Mutating a minibinder against a Mur ligase C-terminal domain

The surface covered by this binder was made mostly of loops, with the start of a helix at one edge. It offered positively charged side chains, exposed aromatic rings and stretches of backbone open to hydrogen bonding. It belonged to a Mur ligase C-terminal domain-containing protein from Hyphomicrobiales, and the binder was a minibinder of 93 residues.

Target sequence: MEQVARVGHVLFVNDSKATNADAAGKALGSLDDIYWIVGGRAKDGGLAGLEPFYPKIARAYLIGEAAEDFAHQLGNAIPHVACGTLEAAVAQAAADASLSQGPEPVVLLSPACASYDQFDNFAKRGDAFRELVMRLDGATSVTQQGKAA

Starting binder sequence: QNPNYVIIVYEADGKVVELKFDKAELRSYDRDLMIEVFEHVGDKAKKLIDPSLRAEFKRERDRIIKEFVREGGDGIAELERMASLGRRFVSRR

Modelled complex:
Amino acid sequence: MEQVARVGHVLFVNDSKATNADAAGKALGSLDDIYWIVGGRAKDGGLAGLEPFYPKIARAYLIGEAAEDFAHQLGNAIPHVACGTLEAAVAQAAADASLSQGPEPVVLLSPACASYDQFDNFAKRGDAFRELVMRLDGATSVTQQGKAA
Amino acid sequence: QNPNYVIIVYEADGKVVELKFDKAELRSYDRDLMIEVFEHVGDKAKKLIDPSLRAEFKRERDRIIKEFVREGGDGIAELERMASLGRRFVSRR
């Protein structure tokens, strides 16, 4: 996981490496007040196993090929919105997270999906997230010390 | 046997799938990025594999990926092993 930037009290975290539900669960388990960007090309089982983390998630922002299937899988368990693209999801999640009354809401890219429906690979998806976040008004880059592999 | 690229071609029933990977770029990939490449190559081959063989192909593909996760190794060599698996299953008619 990479802390990318802050906009006001909102933290933006890149976990594009999370290409399946189990990997996404590690990021979700470590954070609170989560504005969750999720989607791409789904793996078998989709989001199965992530239910214990749902109370920590304020809203899911659904992207890519899996968006409709994930909307059905989430149902009414957490609020969600179909954004289609990563660009739309970042914009909407940033706006929603800015209104959080919590001390540090997190806009988290932890897609639980392969990237090939919309990107060349998950590294390019992460680069796109970072670029989009740095374009937000008031974005201040976070200096990473001892980055995760 | 291109020194700079891994080129993978699957052909069946008048359909052709071609994948091309820069070797220098692949050498820069960590284990997780290589796994995504392996899965992508497998998905492309699967489209040309007889439906009756897809379960067996998936089991063999998953075995290769599991070995790579456990043991590591040369990602380019494992990509070529994955490509060979795909060719064997695509050719079975």
């Amino acid at each position: 996981m990479e802390q990318v930037a802050r906009v006001g009290h909102v933290l933006f975290v890149n976990d594009s490496k999370a290409t399946n539900a189990d990997a996404a669960g590690k990021a979700l388990g470590s954070l609170d007040d989560i504005y969750w960007i999720v989607g791409g090309r789904a793996k078998d089982g989709g989001l199965a196993g992530l239910e214990p983390f749902y109370p920590k998630i304020a809203r899911a922002y659904l992207i890519g090929e899996a968006a409709e299937d994930f909307a059905h899988q989430l149902g009414n368990a957490i609020p969600h919105v179909a954004c289609g693209t990563l660009e739309a999801a970042v914009a909407q999640a940033a706006a929603d997270a800015s209104l959080s009354q919590g001390p540090e809401p997190v806009v988290l890219l932890s897609p639980a999906c392969a990237s090939y429906d919309q990107f060349d690979n998950f590294a390019k998806r992460g680069d796109a997230f970072r670029e989009l976040v740095m374009r937000l008004d008031g974005a201040t880059s976070v200096t990473q010390q001892g980055k995760a592999a | 046997q291109n020194p700079n690229y891994v080129i993978i071609v699957y052909e069946a029933d008048g359909k052709v799938v071609e994948l091309k990977f820069d070797k220098a770029e692949l050498r820069s990939y960590d284990r997780d990025l290589m796994i995504e490449v392996f899965e992508h190559v497998g998905d492309k081959a699967k489209k040309l594999i007889d439906p009756s063989l897809r379960a067996e192909f998936k089991r063999e593909r998953d075995r290769i990926i599991k070995e790579f996760v456990r043991e590591g190794g040369d990602g380019i060599a494992e990509l070529e092993r994955m490509a060979s698996l795909g060719r064997r299953f695509v050719s079975r008619r």

The starting design met the target mainly through its second helix and the loop just before it. A script chose the mutations, and each variant was built on and compared with the best design so far, called the template. All structures and effects on binding were computed by a predictive model, and none was measured.

Variant 1. Glu39Asp shortened an acidic side chain in the binder's second helix, where the glutamate had formed a salt bridge with the target's Lys43. The prediction was that this made the binder less potent at binding than the template. Aspartate still reached Lys43, so a lost contact did not explain the result. Being a methylene shorter, it may have made the bridge with poorer geometry, and it is also generally less comfortable in a helix.

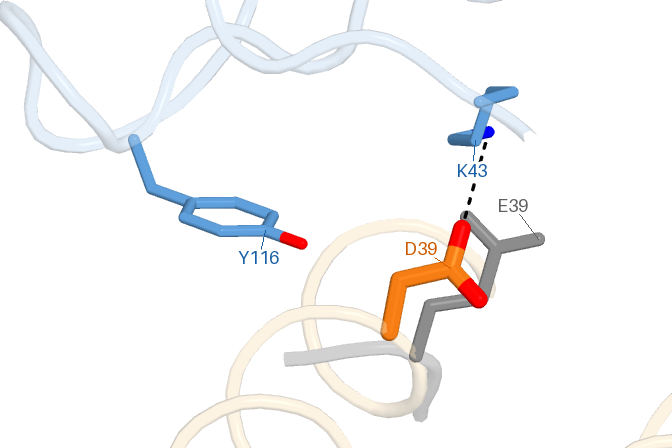
Glu39Asp beside the target's Lys43 and Tyr116, with the old side chain in gray, the new one in orange and target residues in blue. These views use one predicted model apiece and draw its polar contacts as dashes; some don't hold up in repeat predictions, and the text doesn't count them.

Variant 2. Leu33Phe put an aromatic ring near the start of the same helix, where leucine had rested against the target's Asn121, Phe122 and Ala123. The mutation greatly weakened predicted affinity. The model could no longer place the binder reliably, leaving no new contacts to inspect. A broad, rigid ring probably fitted this spot less well than the branched leucine.

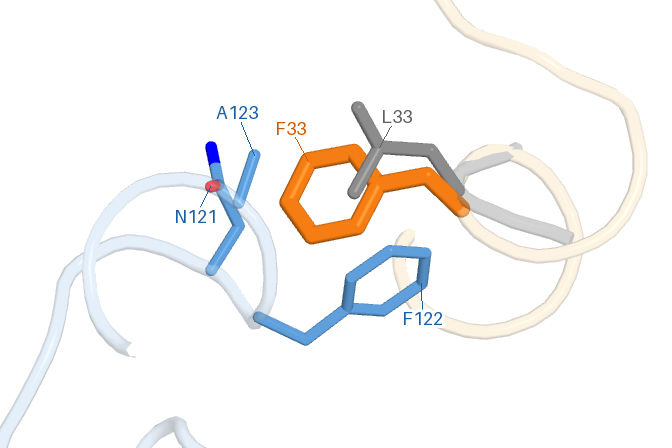
Leu33Phe overlaid on the template's pose, with the target's Asn121, Phe122 and Ala123.

Variant 3. Glu36His replaced a residue in the middle of the binding helix. The glutamate had hydrogen bonded to the backbone of the target's Ser115 and Phe122 and to the Ser115 side chain, while lying against Tyr116 and Phe122. Judged against the template, the variant's modelled hold was far looser, and its position on the target was uncertain. A carboxylate can accept hydrogen bonds from several directions at once, which a mostly neutral imidazole ring presumably could not imitate.

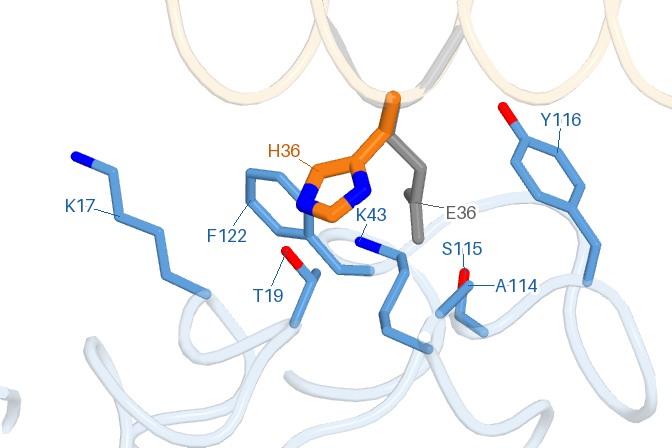
Glu36His superimposed on the template's pose, with target residues including Ser115, Tyr116 and Phe122.

Variant 4. Asp32Ser and Glu36Ala removed two acids from the binding helix. Asp32 had formed a salt bridge with the target's Lys17 and leaned on Lys17 and Phe122, while Glu36 had bonded to Ser115 and Phe122. In the model, this variant seemed to bind far less strongly than the template. No dependable complex emerged. Serine has no charge to offer a lysine and the alanine side chain cannot hydrogen bond, so either change could have been costly.

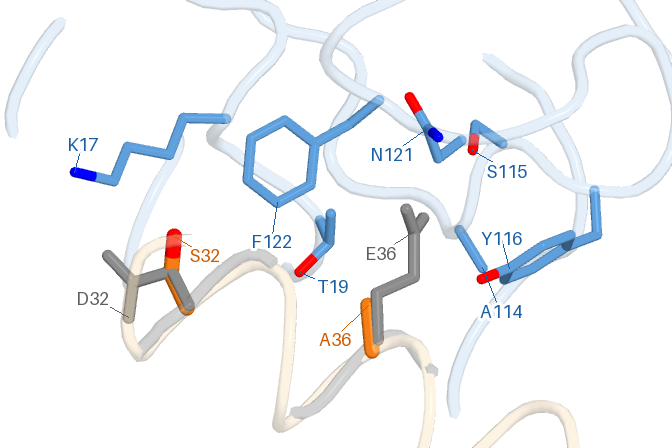
Asp32Ser and Glu36Ala set on the template's pose, with target residues including Lys17, Ser115 and Phe122.

Variant 5. Glu39Pro exchanged the binder's salt-bridge partner for the target's Lys43 for a proline. The variant was expected to lose a great deal of affinity, and the model settled on no clear binding arrangement. Besides removing the charge, proline lacks the backbone NH that a helix needs. It may therefore have distorted the segment that carried most of the interface.

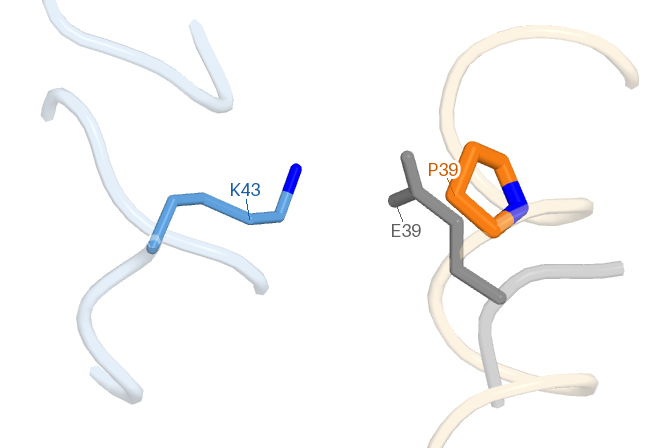
Glu39Pro overlaid on the template's pose, next to the target's Lys43.

Variant 6. Val37Leu and Phe38Ile swapped neighboring hydrophobic residues in the second helix, neither of which had been in steady contact with the target. Together they were predicted to make the binder more potent at binding, and this variant became the template. Leu37 just grazed the target's Tyr116, while Ile38 made no lasting contact. Leucine favors helices more than valine does, and the pair may have improved the packing behind the binding face, but their separate contributions were unknown.

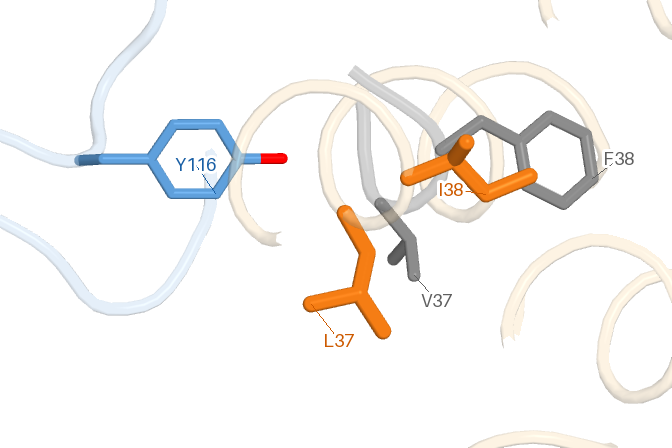
Val37Leu and Phe38Ile, shown with the target's Tyr116.

Variant 7. Tyr10Glu and Glu11Ser altered the binder's first strand, where neither original residue had consistently touched the target. The pair improved predicted affinity and was carried forward alongside Leu37 and Ile38. The new residues also stayed clear of the target, so contacts gave no explanation. An indirect effect on the binder's fold was possible, though it could not be assigned to either mutation.

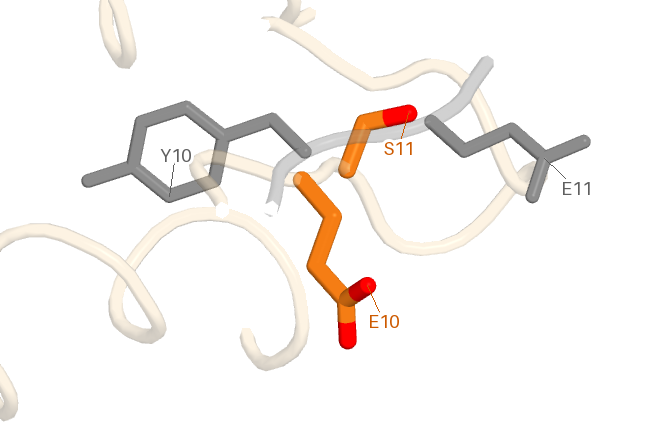
Tyr10Glu and Glu11Ser, with no target residue close enough to be drawn.

Variant 8. Leu33Tyr and Glu36Asp enlarged one interface residue and shortened another. Leu33 had covered the target's Asn121, Phe122 and Ala123, and Glu36 had reached the backbone of Ser115 and Phe122. The variant's computed hold was much looser than the template's. Its placement was too uncertain to read contacts from. Tyrosine may have shared phenylalanine's poor fit at position 33, and aspartate may have fallen short of the backbone despite keeping the charge. The two effects could not be separated.

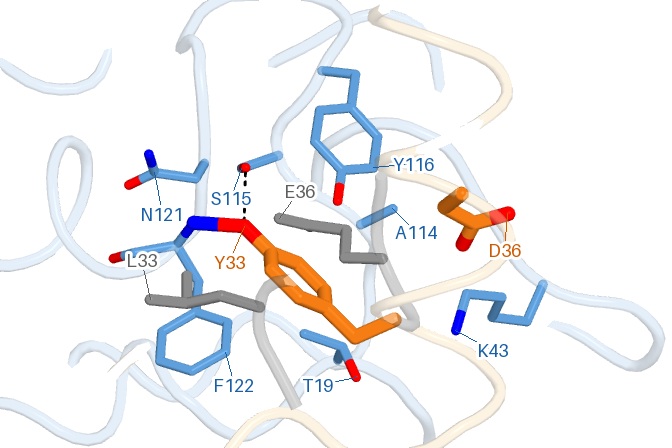
Leu33Tyr and Glu36Asp among target residues including Ser115, Tyr116, Asn121 and Phe122.

Variant 9. Glu25Phe and Asp43Ser changed the binder's first and second helices, respectively. Glu25 had only brushed the target's Asn121 and Lys124, whereas Asp43 in this template formed a salt bridge with Arg41 and a hydrogen bond with Tyr116. The prediction suggested far weaker binding than for the template, with no trustworthy docking. Losing the charge opposite Arg41 was a plausible cause, although a large hydrophobic ring at the polar rim could also have contributed.

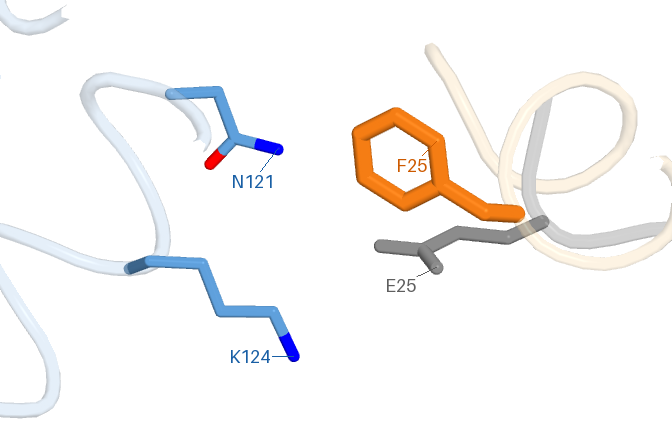
Glu25Phe superimposed on the template's pose, near the target's Asn121 and Lys124.

Variant 10. Tyr29Leu and His40Val replaced two ring-bearing residues with aliphatic ones. Tyr29, in the loop before the binding helix, had hydrogen bonded to the target's Asn121, and His40, within the helix, had lain against Tyr116. The variant was predicted to lose much of its affinity. The model found no convincing way to seat it. Leucine has no hydroxyl for Asn121, and valine offers Tyr116 a smaller surface than a flat ring does, so either loss may have mattered.

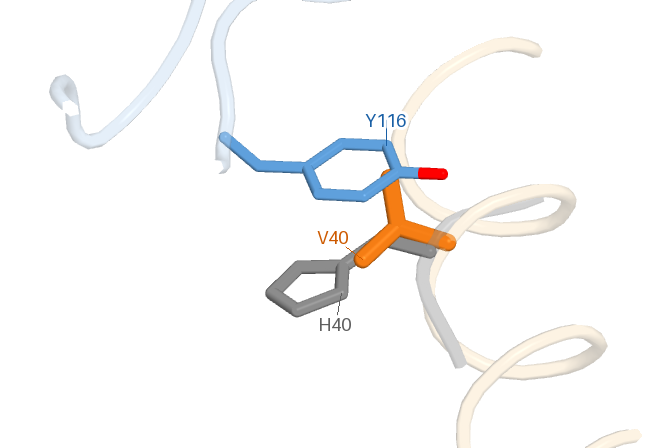
His40Val set on the template's pose, beside the target's Tyr116.

Variant 11. Ile64Leu exchanged one isomer for another in the binder's third helix, at a position that had no regular contact with the target. By the model's estimate, it made the binder far less potent at binding than the template. No reliable complex was obtained, and the old contacts did not explain why. Moving the side chain's branch point may have disturbed the binder's internal packing, but that was only a guess.

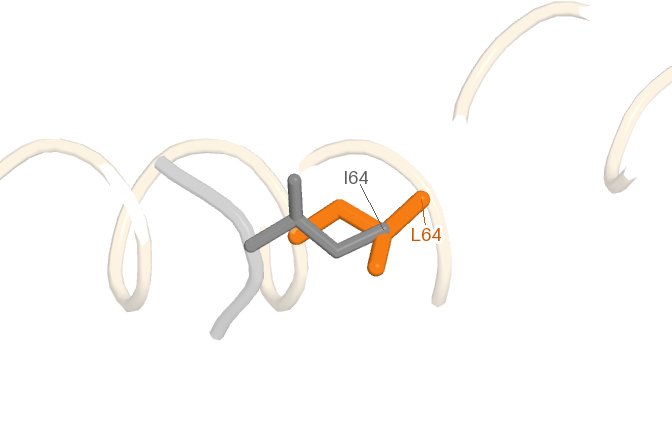
Ile64Leu, with no target residue near enough to appear.

Variant 12. Glu36Tyr put a large aromatic residue where the binder's glutamate had bonded to the target's Ser115 and Phe122 and nestled against Tyr116. This sharply weakened computed affinity and left the binding orientation unresolved. Aromatic neighbors might seem to invite another ring, but the site probably depended on a carboxylate meeting the backbone, a role that a bulky phenol could not fill.

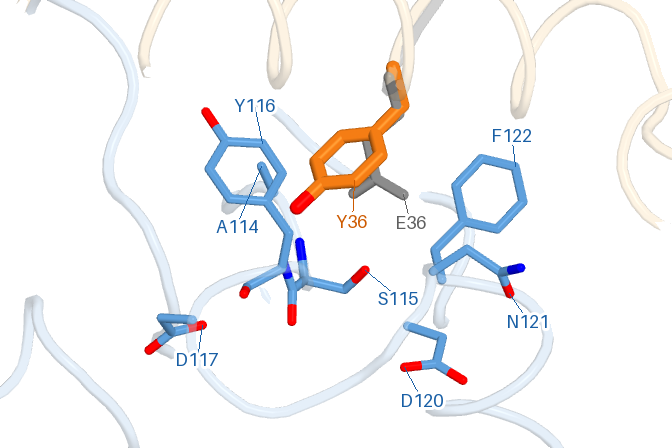
Glu36Tyr overlaid on the template's pose, with target residues including Ser115, Tyr116 and Phe122.

Variant 13. Glu39Asp and Asp43Gln changed acids one helical turn apart. The binder's Glu39 had paired with the target's Lys43, and the binder's Asp43 had paired with Arg41 and hydrogen bonded to Tyr116. Compared with the template, the predicted hold was far looser. Neither new residue kept a steady contact with the target. Glu39Asp alone had retained its bridge on an earlier template, so neutralizing position 43 may have helped release this whole end of the helix.

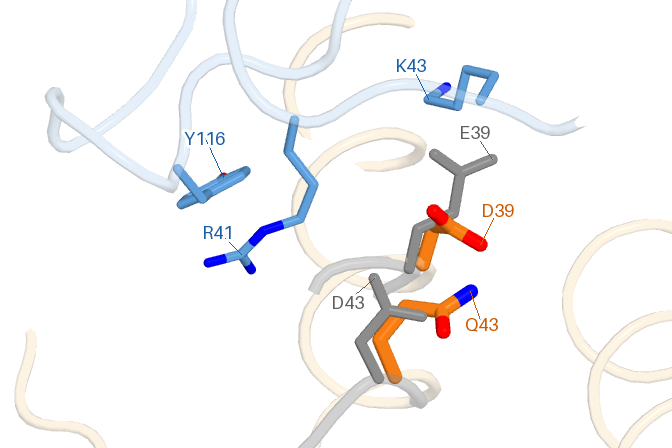
Glu39Asp and Asp43Gln with the target's Arg41, Lys43 and Tyr116.

Variant 14. Leu33Ala trimmed the binder side chain that had rested on the target's Asn121, Phe122 and Ala123 down to a methyl group. The variant appeared in the model to bind much less strongly than the template, and it could not be positioned with confidence. Alanine suits helices well, so lost hydrophobic contact was the likelier cause. Taken with the aromatic substitutions, this suggested a site matched to leucine's size and shape.

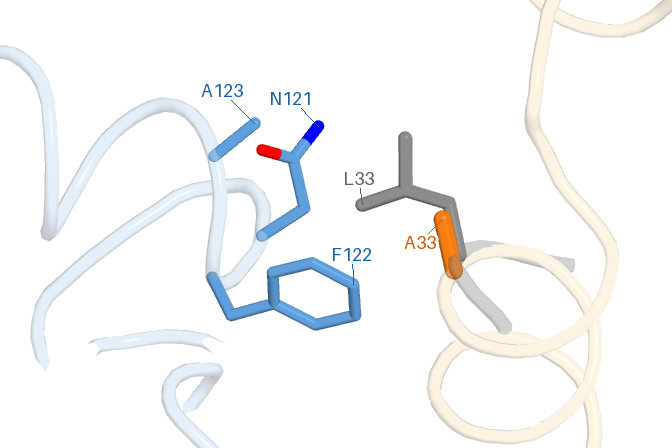
Leu33Ala facing the target's Asn121, Phe122 and Ala123.

Variant 15. Tyr29Gln and Glu36Leu changed the binder's loop and helix together. Tyr29 had hydrogen bonded to the target's Asn121, and Glu36 to Ser115 and Phe122. The variant was expected to suffer a large loss of affinity. No well-defined bound structure resulted. Leucine could supply bulk at position 36 but no side-chain hydrogen bonds, and glutamine, though polar, may have lacked tyrosine's reach. Neither change was tested alone.

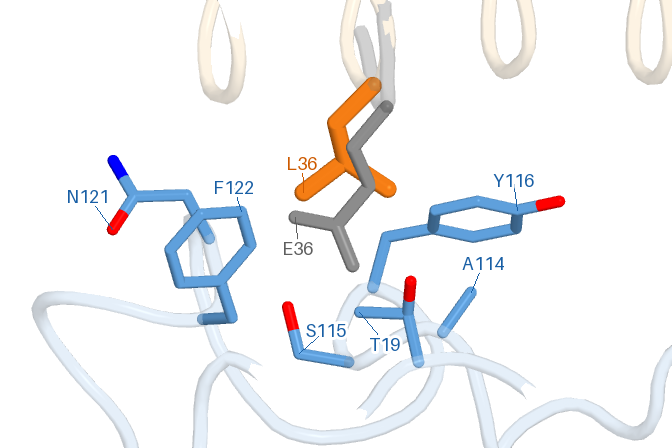
Glu36Leu superimposed on the template's pose, with target residues including Ser115, Tyr116 and Phe122.

Variant 16. Glu36Gln turned the carboxylate that had bonded to the target's Ser115 and Phe122 into an amide of nearly the same size. The mutation was predicted to leave the binder far less potent at binding than the template. The model again gave no credible placement. Glutamine keeps the length, but drops the charge and replaces an accepting oxygen with a donating NH2. The site therefore seemed to need the carboxylate itself.

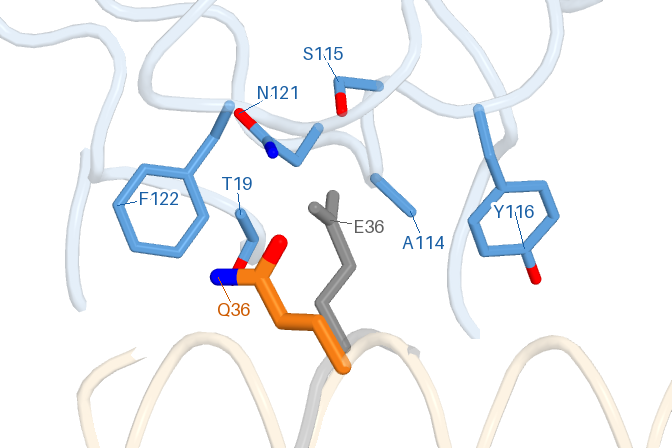
Glu36Gln set on the template's pose, with target residues including Ser115, Tyr116 and Phe122.

Variant 17. Lys44Glu reversed a charge in the binder's second helix, next to Asp43, where the lysine had made no persistent contact with the target. It improved predicted affinity and was kept. Glu44 made no steady contact either, but the binder's Asp43 now also packed against the target's Tyr116. The binder's Asp62 came close to the target's Asp44, a potentially repulsive pairing. Extra negative charge may have suited the approach to the target's Arg41 and Lys43, so the benefit was probably indirect.

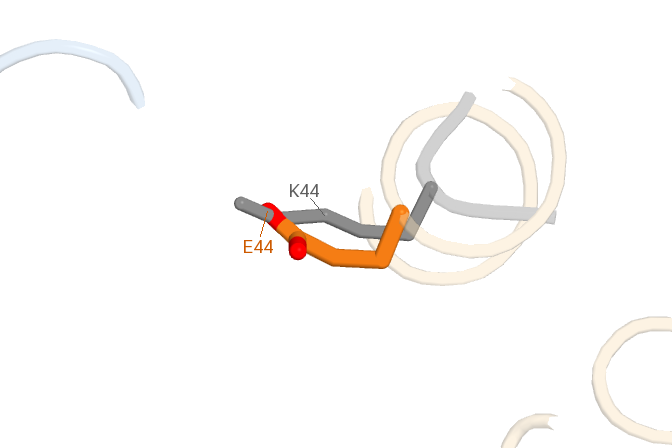
Lys44Glu, with no target residue within drawing range.

The best design overall was variant 17, carrying Tyr10Glu, Glu11Ser, Val37Leu, Phe38Ile and Lys44Glu. Its predicted binding was far better than that of the starting design, and its interface was modelled with confidence.

Final binder sequence: QNPNYVIIVESADGKVVELKFDKAELRSYDRDLMIELIEHVGDEAKKLIDPSLRAEFKRERDRIIKEFVREGGDGIAELERMASLGRRFVSRR

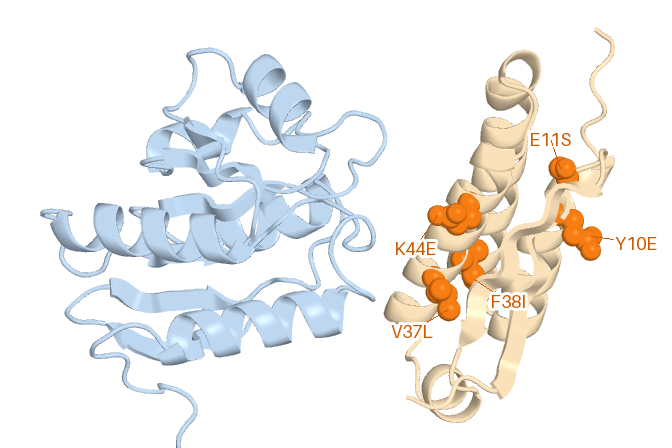
The whole final complex, with the target in pale blue, the binder in pale orange and side chains that differ from the start as orange spheres.

The predictions favored a helix presenting a row of acids to this target. At its center, the binder's Glu36 bonded to Ser115 and the backbone of Phe122 while packing against Ala114, Tyr116 and Phe122. It appeared to need both its length and its charge. Around it, the binder's Asp32, Glu39 and Asp43 paired with the target's Lys17, Lys43 and Arg41, with glutamate preferred over aspartate at position 39. Position 33 favored leucine, a medium-sized aliphatic side chain, against Asn121 and Phe122.

The binder's Tyr29 supplied a hydrogen bond to Asn121 and His40 a ring against Tyr116, although these two, like Asp32 and Asp43, were only changed in pairs. At the edge of the final interface, the binder's Lys58 formed a salt bridge with the target's Asp44.

The predictions argued against neutralizing or shortening the interface acids, putting a ring or an alanine at position 33, adding proline to the binding helix, or assuming that a conservative swap such as Ile64Leu was harmless. What they favored was keeping the contact residues intact and adjusting positions around them, since every modelled gain came from residues that had no steady contact with the target.